# Fitting a minibinder to a YutG/PgpA domain

A phenylalanine stands out on the helical face of our target, with tyrosines nearby and charged side chains around the rim. The target is a YutG/PgpA domain-containing protein from Bacilli, and its partner is an 88-residue minibinder. Every structure and every change in binding here comes from computation, and none has been checked by measurement.

Target sequence: MKYDLYDNCIELLKEREVTIEDMAALVIFSQQKYYPELTLDDASYAIQRVLKKREVQNVIMTGIELDKLAEAQKLSPEFQKIMEKDNPLYGIDEVIVLSILNLYGSIAFTNYGYLDKLKPLILERLNENHEGVCNVFLDDIVGAIAAAACSKIAHNHASDEI

Starting binder: GISSLLKKMIIELLEDLAQFAEIFDNSPDVDKSTFDEMEDMLDGMEHMAEKLKRLNSDGDEDIQELLEAFEKLYDEVREALDERRAAQ

Predicted starting complex, target first:
């Protein structure tokens, strides 16, 4: 069986109401001031390239699965409490996305910090507390994917390579 | 381990901040949009450092020293940027 999770990850994100265009808009928000001619198509392509990485796909699957189990009340009792409260002492949601950021380096770290501080666009929705909804991992995952794409765009302009 | 990853990331943030400070010191004339870009970069670095600080729940001494070095340099760079922006 072929191990290619790209289409599966797109579907998982879509089920959580996150599209490539949503994440591309975060890239535009962060990067257009540096590259005024940057288009949504350019940003979408960068997002797609990030989603092709197996490491990224594994993080998406893991995080969304845990968010869904928390929504379904299927986690062990103490873990359920941690996820429901978005307990800041847990921190694994943040650690797991460092594996994505580490692939792309310091530009990704800086942009992730920027996006996470401001919570713009879709990140605002993912950060909101709603009964029956858990985005503990998804918030961090979306921010990290967008930040990784920002780094890819920056490297493309520096090296004229895409 | 998690401590090794945190240490690596803080070292990279500190190196980036040091490079930022050197570039800033050597760039005497910046316009408003460049100041906005510099502030955005500093804000992202600080926020990421705060996340890494919270993840250092075990209080690893090497990580703590690196974070203190980052915070000291960050405060110096932020103050210099604020002073130069105010003089604009």
């Amino acid at each position: 069986m072929k191990y290619d999770l790209y289409d599966n990850c797109i579907e998982l994100l879509k089920e959580r109401e996150v599209t490539i265009e949503d994440m591309a808009a975060l890239v535009i928000f962060s990067q257009q001031k540096y590259y005024p001619e940057l288009t949504l198509d350019d940003a979408s392509y960068a997002i797609q390239r990030v989603l092709k990485k197996r490491e990224v796909q594994n993080v998406i699957m893991t995080g969304i699965e845990l968010d869904k189990l928390a929504e379904a009340q299927k986690l062990s009792p103490e873990f359920q409490k941690i996820m429901e409260k978005d307990n800041p002492l847990y921190g694994i949601d943040e650690v797991i996305v460092l594996s994505i950021l580490n692939l792309y380096g310091s530009i990704a770290f800086t942009n992730y910090g920027y996006l996470d501080k401001l919570k713009p666009l879709i990140l605002e929705r993912l950060n909101e507390n709603h009964e029956g909804v858990c985005n503990v991992f998804l918030d961090d995952i979306v921010g990290a994917i967008a930040a990784a794409a920002c780094s890819k765009i920056a490297h493309n302009h520096a090296s004229d390579e895409i | 381990g998690i401590s090794s990853l945190l240490k690596k990331m803080i070292i990279e943030l500190l190196e980036d901040l040091a490079q930022f400070a050197e570039i800033f010191d050597n760039s005497p004339d910046v316009d408003k949009s460049t100041f906005d870009e510099m502030e955005d970069m500093l804000d992202g670095m600080e926020h990421m450092a705060e996340k890494l600080k919270r993840l250092n729940s075990d209080g690893d001494e090497d990580i703590q020293e690196l974070l203190e070095a980052f915070e000291k340099l960050y405060d110096e760079v932020r103050e210099a940027l604020d002073e130069r922006r105010a003089a604009q």

That phenylalanine is Phe109. The binder's first helix lies against it and the target's Val95, Leu98, Asn102 and Ser106, while the second runs from the target's Tyr34 past Tyr114 and Tyr112 to Glu94. Each round edits the best design so far, which we call the baseline.

## Round 1: L5N

For L5N, the predicted call is weaker binding than the baseline. The binder's Leu5, in the first helix, rests against the target's Leu98; with asparagine, the complex cannot be modelled reliably. A small polar amide is probably a poor partner for that leucine. We keep Leu5.

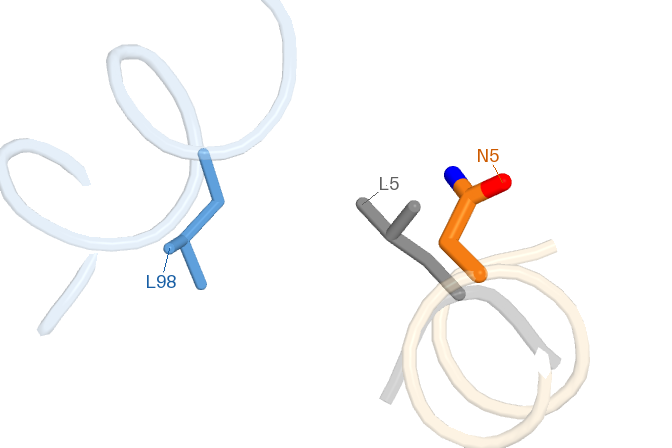
L5N beside the target's Leu98, with the old side chain in gray, the new one in orange and target residues in blue. In every panel, a dashed line is a polar contact in that particular model; a bond that most other predictions lack is treated as absent in the text.

## Round 2: E37M

Upon E37M, the complex is predicted to form far more readily. The binder's Glu37, in the second helix, leans on the target's Tyr34. Methionine keeps that contact and also reaches the target's Lys33, although the binder's Leu55 slips away from the target's Gly91. A flexible, uncharged chain plausibly suits the ring and the lysine's hydrocarbon stem better than a carboxylate does. E37M enters the baseline.

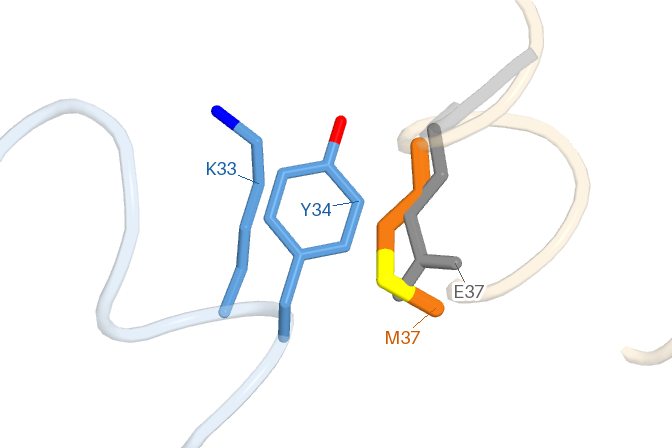
E37M with the target's Lys33 and Tyr34.

## Round 3: K51I and D58S

The variant with K51I and D58S is predicted to perform better than the baseline. In the second helix, Lys51 forms salt bridges with the target's Glu94 and Asp116 and lies against Tyr112. Isoleucine gives up the bridges but still nestles against Glu94 and Tyr112. Elsewhere, the binder's Leu55 regains the target's Gly91, and its Ile2 eases off Val95.

Position 58, in a binder loop, makes no lasting contact either way. Nonpolar packing at 51 is a tempting explanation, but we cannot separate the edits. Both carry forward.

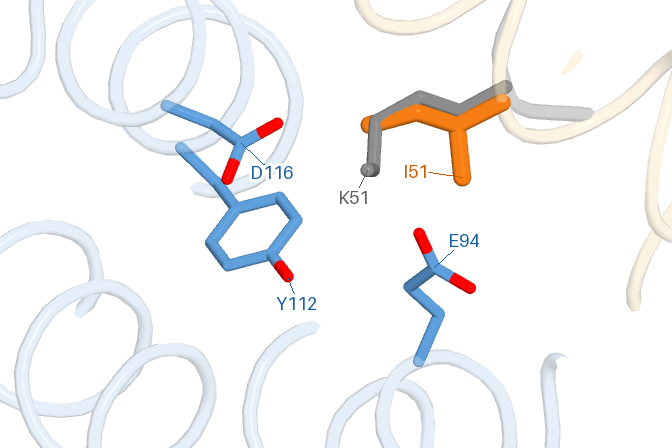
K51I among the target's Glu94, Tyr112 and Asp116.

## Round 4: G44N and H47Y

In this binder, G44N with H47Y sharply reduces predicted binding. Both sit in the second helix. Gly44 grazes the target's Thr110, Gly113 and Tyr114, while His47 lies over Gly113, Asp116 and Lys117 and hydrogen-bonds to Asp116. The variant has no dependable placement. Asparagine may crowd a tight spot, or tyrosine may spoil the histidine's bond. We keep neither.

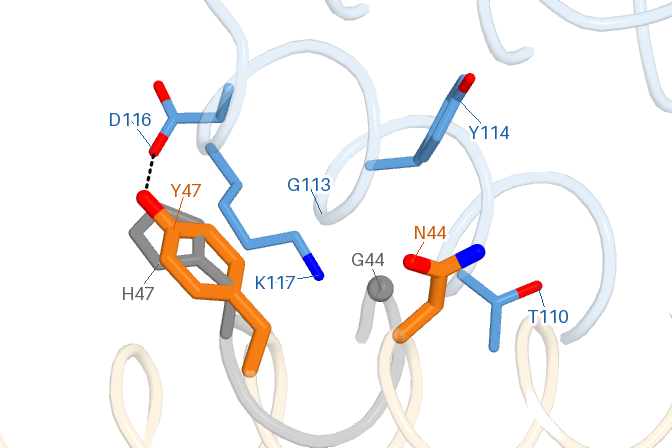
G44N and H47Y facing the target's Thr110, Gly113, Tyr114, Asp116 and Lys117.

## Round 5: I2F

With I2F, predicted affinity stays about level with the baseline. Ile2, at the start of the first helix, only brushes the target's Val95 and Leu98. Phenylalanine settles onto Val95, so this edge seems to accept a larger nonpolar group without rewarding it. Ile2 stays.

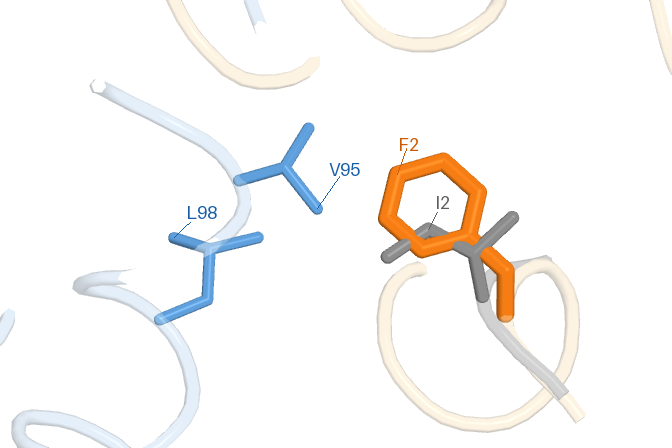
I2F near the target's Val95 and Leu98.

## Round 6: E12K and I51R

For E12K with I51R, the computed call is much weaker binding. Glu12, in the first helix, rests on the target's Phe109 and hydrogen-bonds to the backbone of Ser106; Ile51 sits against the target's Glu94 and Tyr112. No trustworthy arrangement emerges for the variant.

Lysine cannot accept a hydrogen bond as glutamate does, and arginine may fit poorly at 51. Since lysine served there earlier, positive charge at 51 is an unlikely explanation on its own. Both edits are dropped.

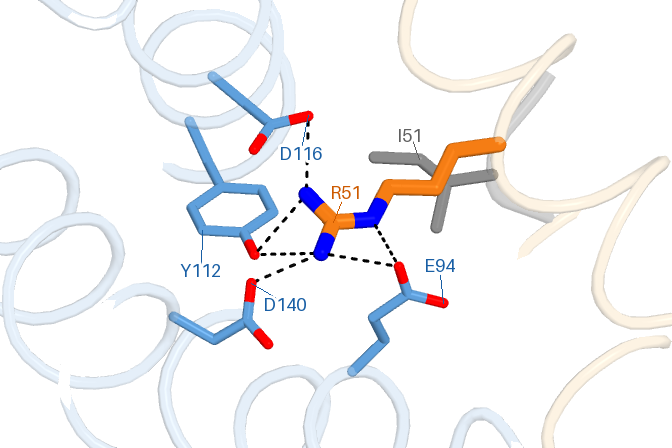
I51R with the target's Glu94, Tyr112, Asp116 and Asp140.

## Round 7: I51N and R54Q

Upon I51N and R54Q, the complex is expected to form far less readily. The binder's Arg54, a helical turn beyond Ile51, makes a salt bridge with the target's Glu94. Glutamine lacks that charge, and asparagine offers the target's Tyr112 less hydrocarbon than isoleucine or lysine. Either could matter, but the variant's position is too uncertain to tell. The baseline holds.

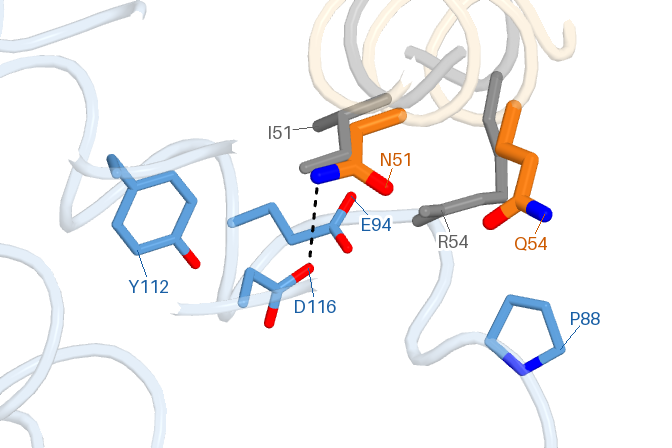
I51N and R54Q near the target's Pro88, Glu94, Tyr112 and Asp116.

## Round 8: E12V and D40K

Against the target, the variant with E12V and D40K is predicted to perform far worse. Asp40, in the second helix, pairs with the target's Lys33, hydrogen-bonds to Tyr34 and touches Tyr114. The edited binder docks differently: Lys40 pairs with the target's Asp116, and Val12 keeps no steady contact in place of Glu12's hold on Ser106 and Phe109. Repulsion from Lys33 may drive the shift, though the loss of Glu12 could contribute. We discard both.

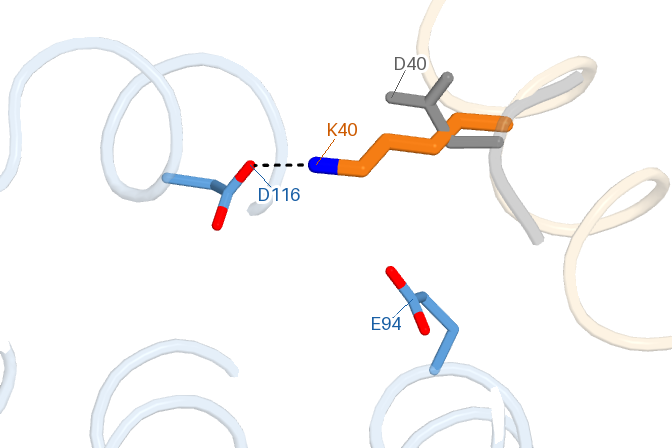
D40K with the target's Glu94 and Asp116, the old binder laid onto the new pose.

## Round 9: L13P

In this binder, L13P greatly reduces predicted binding. Leu13 only skims the target's Thr110, and proline makes no stable contact. The binder's Glu12 also loses the target's Phe109, and its Ile51 loses Tyr112. Proline cannot donate a backbone hydrogen bond, so it probably distorts the first helix and disturbs the wider fit. Leu13 remains.

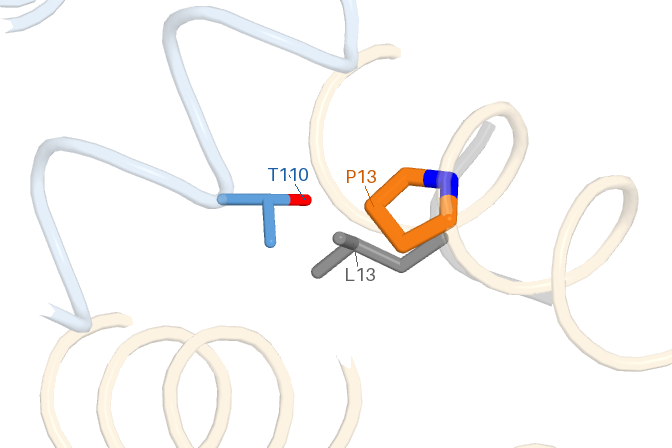
L13P beside the target's Thr110.

## Round 10: L13Q and G44H

With L13Q and G44H, predicted affinity falls far below the baseline. Leu13 and Gly44, one from each helix, both lie near the target's Thr110, and the variant finds no convincing placement. Glutamine may weaken nonpolar packing, or histidine may lack room. That would echo round 4, but position 44 changes alone in neither round. We keep the baseline.

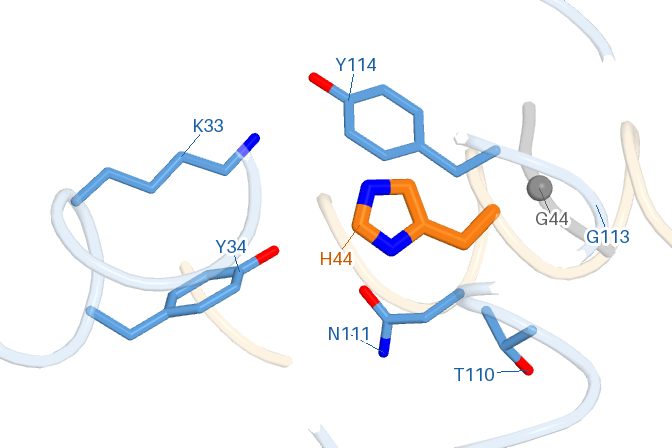
G44H with the target's Lys33, Tyr34, Thr110, Asn111, Gly113 and Tyr114.

## Round 11: M9F and L13P

For M9F with L13P, the predicted call is greatly weakened binding. Met9, in the first helix, touches the target's Leu98, Asn102 and Phe109. Phenylalanine leaves Leu98 and adds Gly105 and Ser106, while Pro13 meets Ser106 in place of Leu13's light touch on Thr110.

Meanwhile, the binder's Lys8 loses its hydrogen bond to the target's Asn102, and Glu12 loses Ser106 and Phe109. Proline alone is already costly, so we learn little about Phe9. Neither is kept.

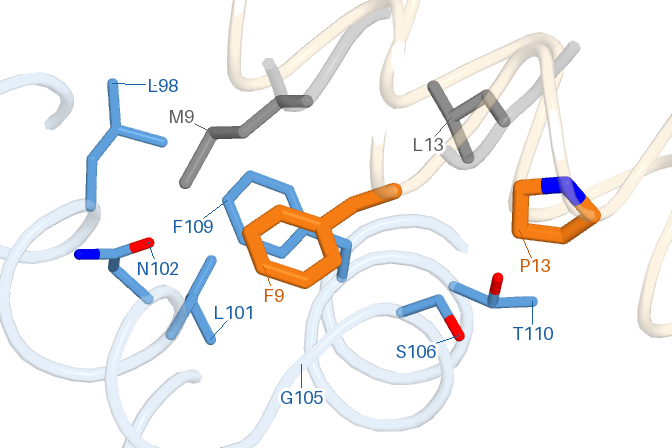
M9F and L13P along the target's Leu98, Asn102, Gly105, Ser106, Phe109 and Thr110.

## Round 12: S33A and D43I

Upon S33A and D43I, both in the second helix, the modelled complex forms more readily. Asp43 has a salt bridge with the target's Lys117; isoleucine instead lies against that lysine and Tyr114. The binder's position 33 has no persistent contact before or after. Nonpolar packing may outweigh an exposed ion pair, and alanine may steady the helix, so the credit stays with the pair. Both join the baseline.

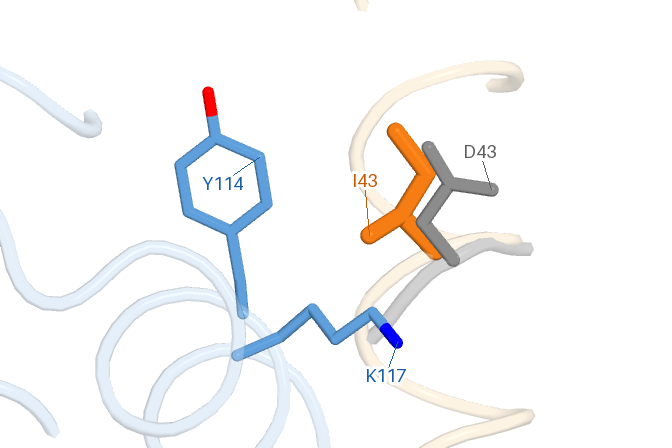
D43I against the target's Tyr114 and Lys117.

## Round 13: R54K and L55F

The variant with R54K and L55F is predicted to perform worse than the baseline. Late in the second helix, lysine preserves Arg54's salt bridge to the target's Glu94 but loses Pro88. Phenylalanine meets the target's Gly91, Glu94 and Val95, just as Leu55 does, yet the binder's Ile51 comes off Glu94. The ring may nudge the helix away, or arginine's reach may be missed. We adopt neither.

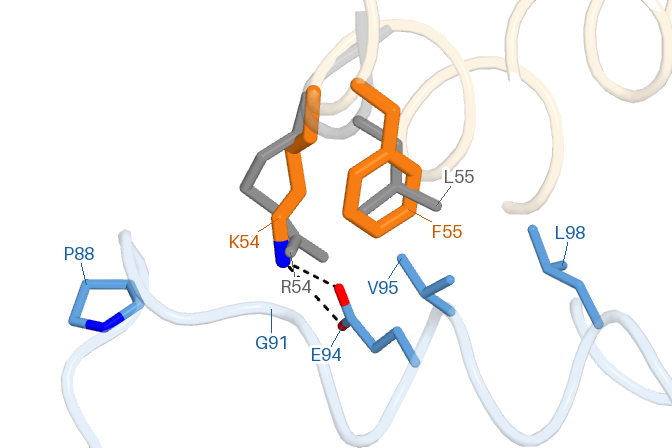
R54K and L55F with the target's Pro88, Gly91, Glu94, Val95 and Leu98.

## Round 14: K8F and H47R

In this binder, K8F with H47R cuts predicted binding sharply. Lys8 hydrogen-bonds to the target's Asn102, which phenylalanine's side chain cannot do. Arginine could in principle replace His47's bond to the target's Asp116, but it is longer and brings positive charge near Lys117. Without a credible docked structure, these remain guesses. The baseline stands.

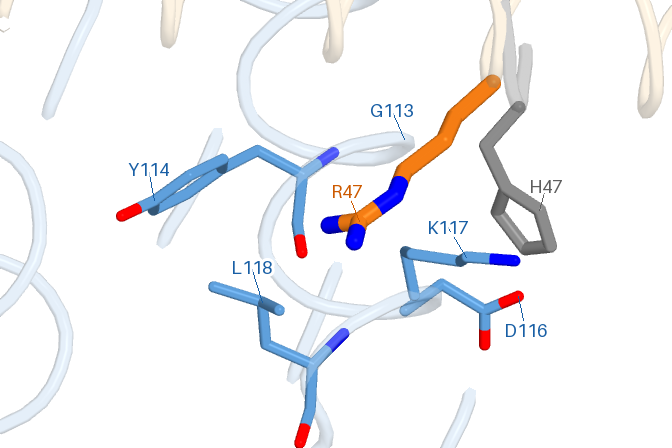
H47R with the target's Gly113, Tyr114, Asp116, Lys117 and Leu118, the variant laid onto the earlier design's pose.

## Round 15: M9F and L55V

With M9F and L55V, predicted affinity is diminished. Phe9 keeps Met9's contacts with the target's Leu98 and Phe109 and adds Asn102. Val55 retains the target's Val95 but loses Leu55's reach to Gly91 and Glu94. The binder's Leu5 also leaves the target's Leu98, and its Met45 leaves Thr110. Valine may be too short, or the ring may displace its neighbours. Both edits are set aside.

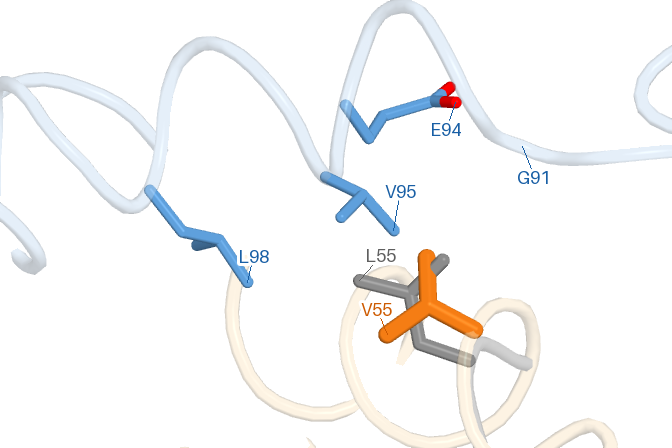
L55V near the target's Gly91, Glu94, Val95 and Leu98.

## What this target wants

The best design comes from round 12 and carries S33A, E37M, D43I, K51I and D58S. It is predicted to bind far better than the start, with a confidently modelled interface.

Final binder: GISSLLKKMIIELLEDLAQFAEIFDNSPDVDKATFDMMEDMLIGMEHMAEILKRLNSSGDEDIQELLEAFEKLYDEVREALDERRAAQ

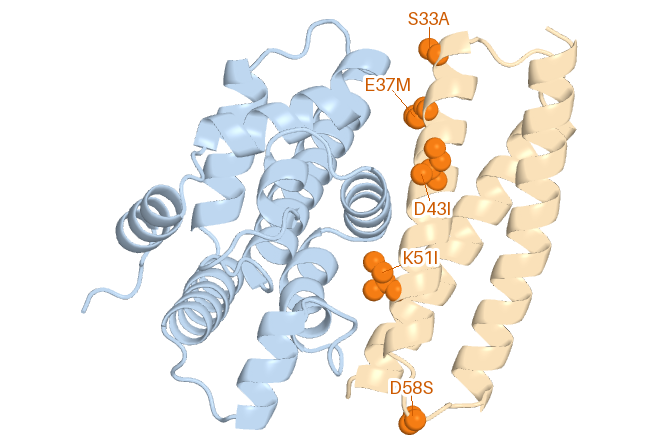
The final complex, with the target in pale blue, the binder in pale orange and side chains that differ from the start as orange spheres.

The predictions favor nonpolar side chains along both binder helices: Leu5 on the target's Leu98, Met9 and Met48 on Phe109, and Leu55 on Gly91, Glu94 and Val95. Methionine at 37, beside the target's Tyr34, is the only gain traced to a single edit. Isoleucines at 43 and 51, against the target's Tyr114 and Tyr112, each belong to a favored pair.

They also favor keeping the polar partners, although these are only ever edited in pairs: the binder's Lys8 with the target's Asn102, Glu12 with Ser106, Asp40 with Lys33, His47 with Asp116, and Arg54 with Glu94. They argue against asparagine at 5, proline at 13 and, more tentatively, reversed charges at 12 and 40 or bulk in place of Gly44.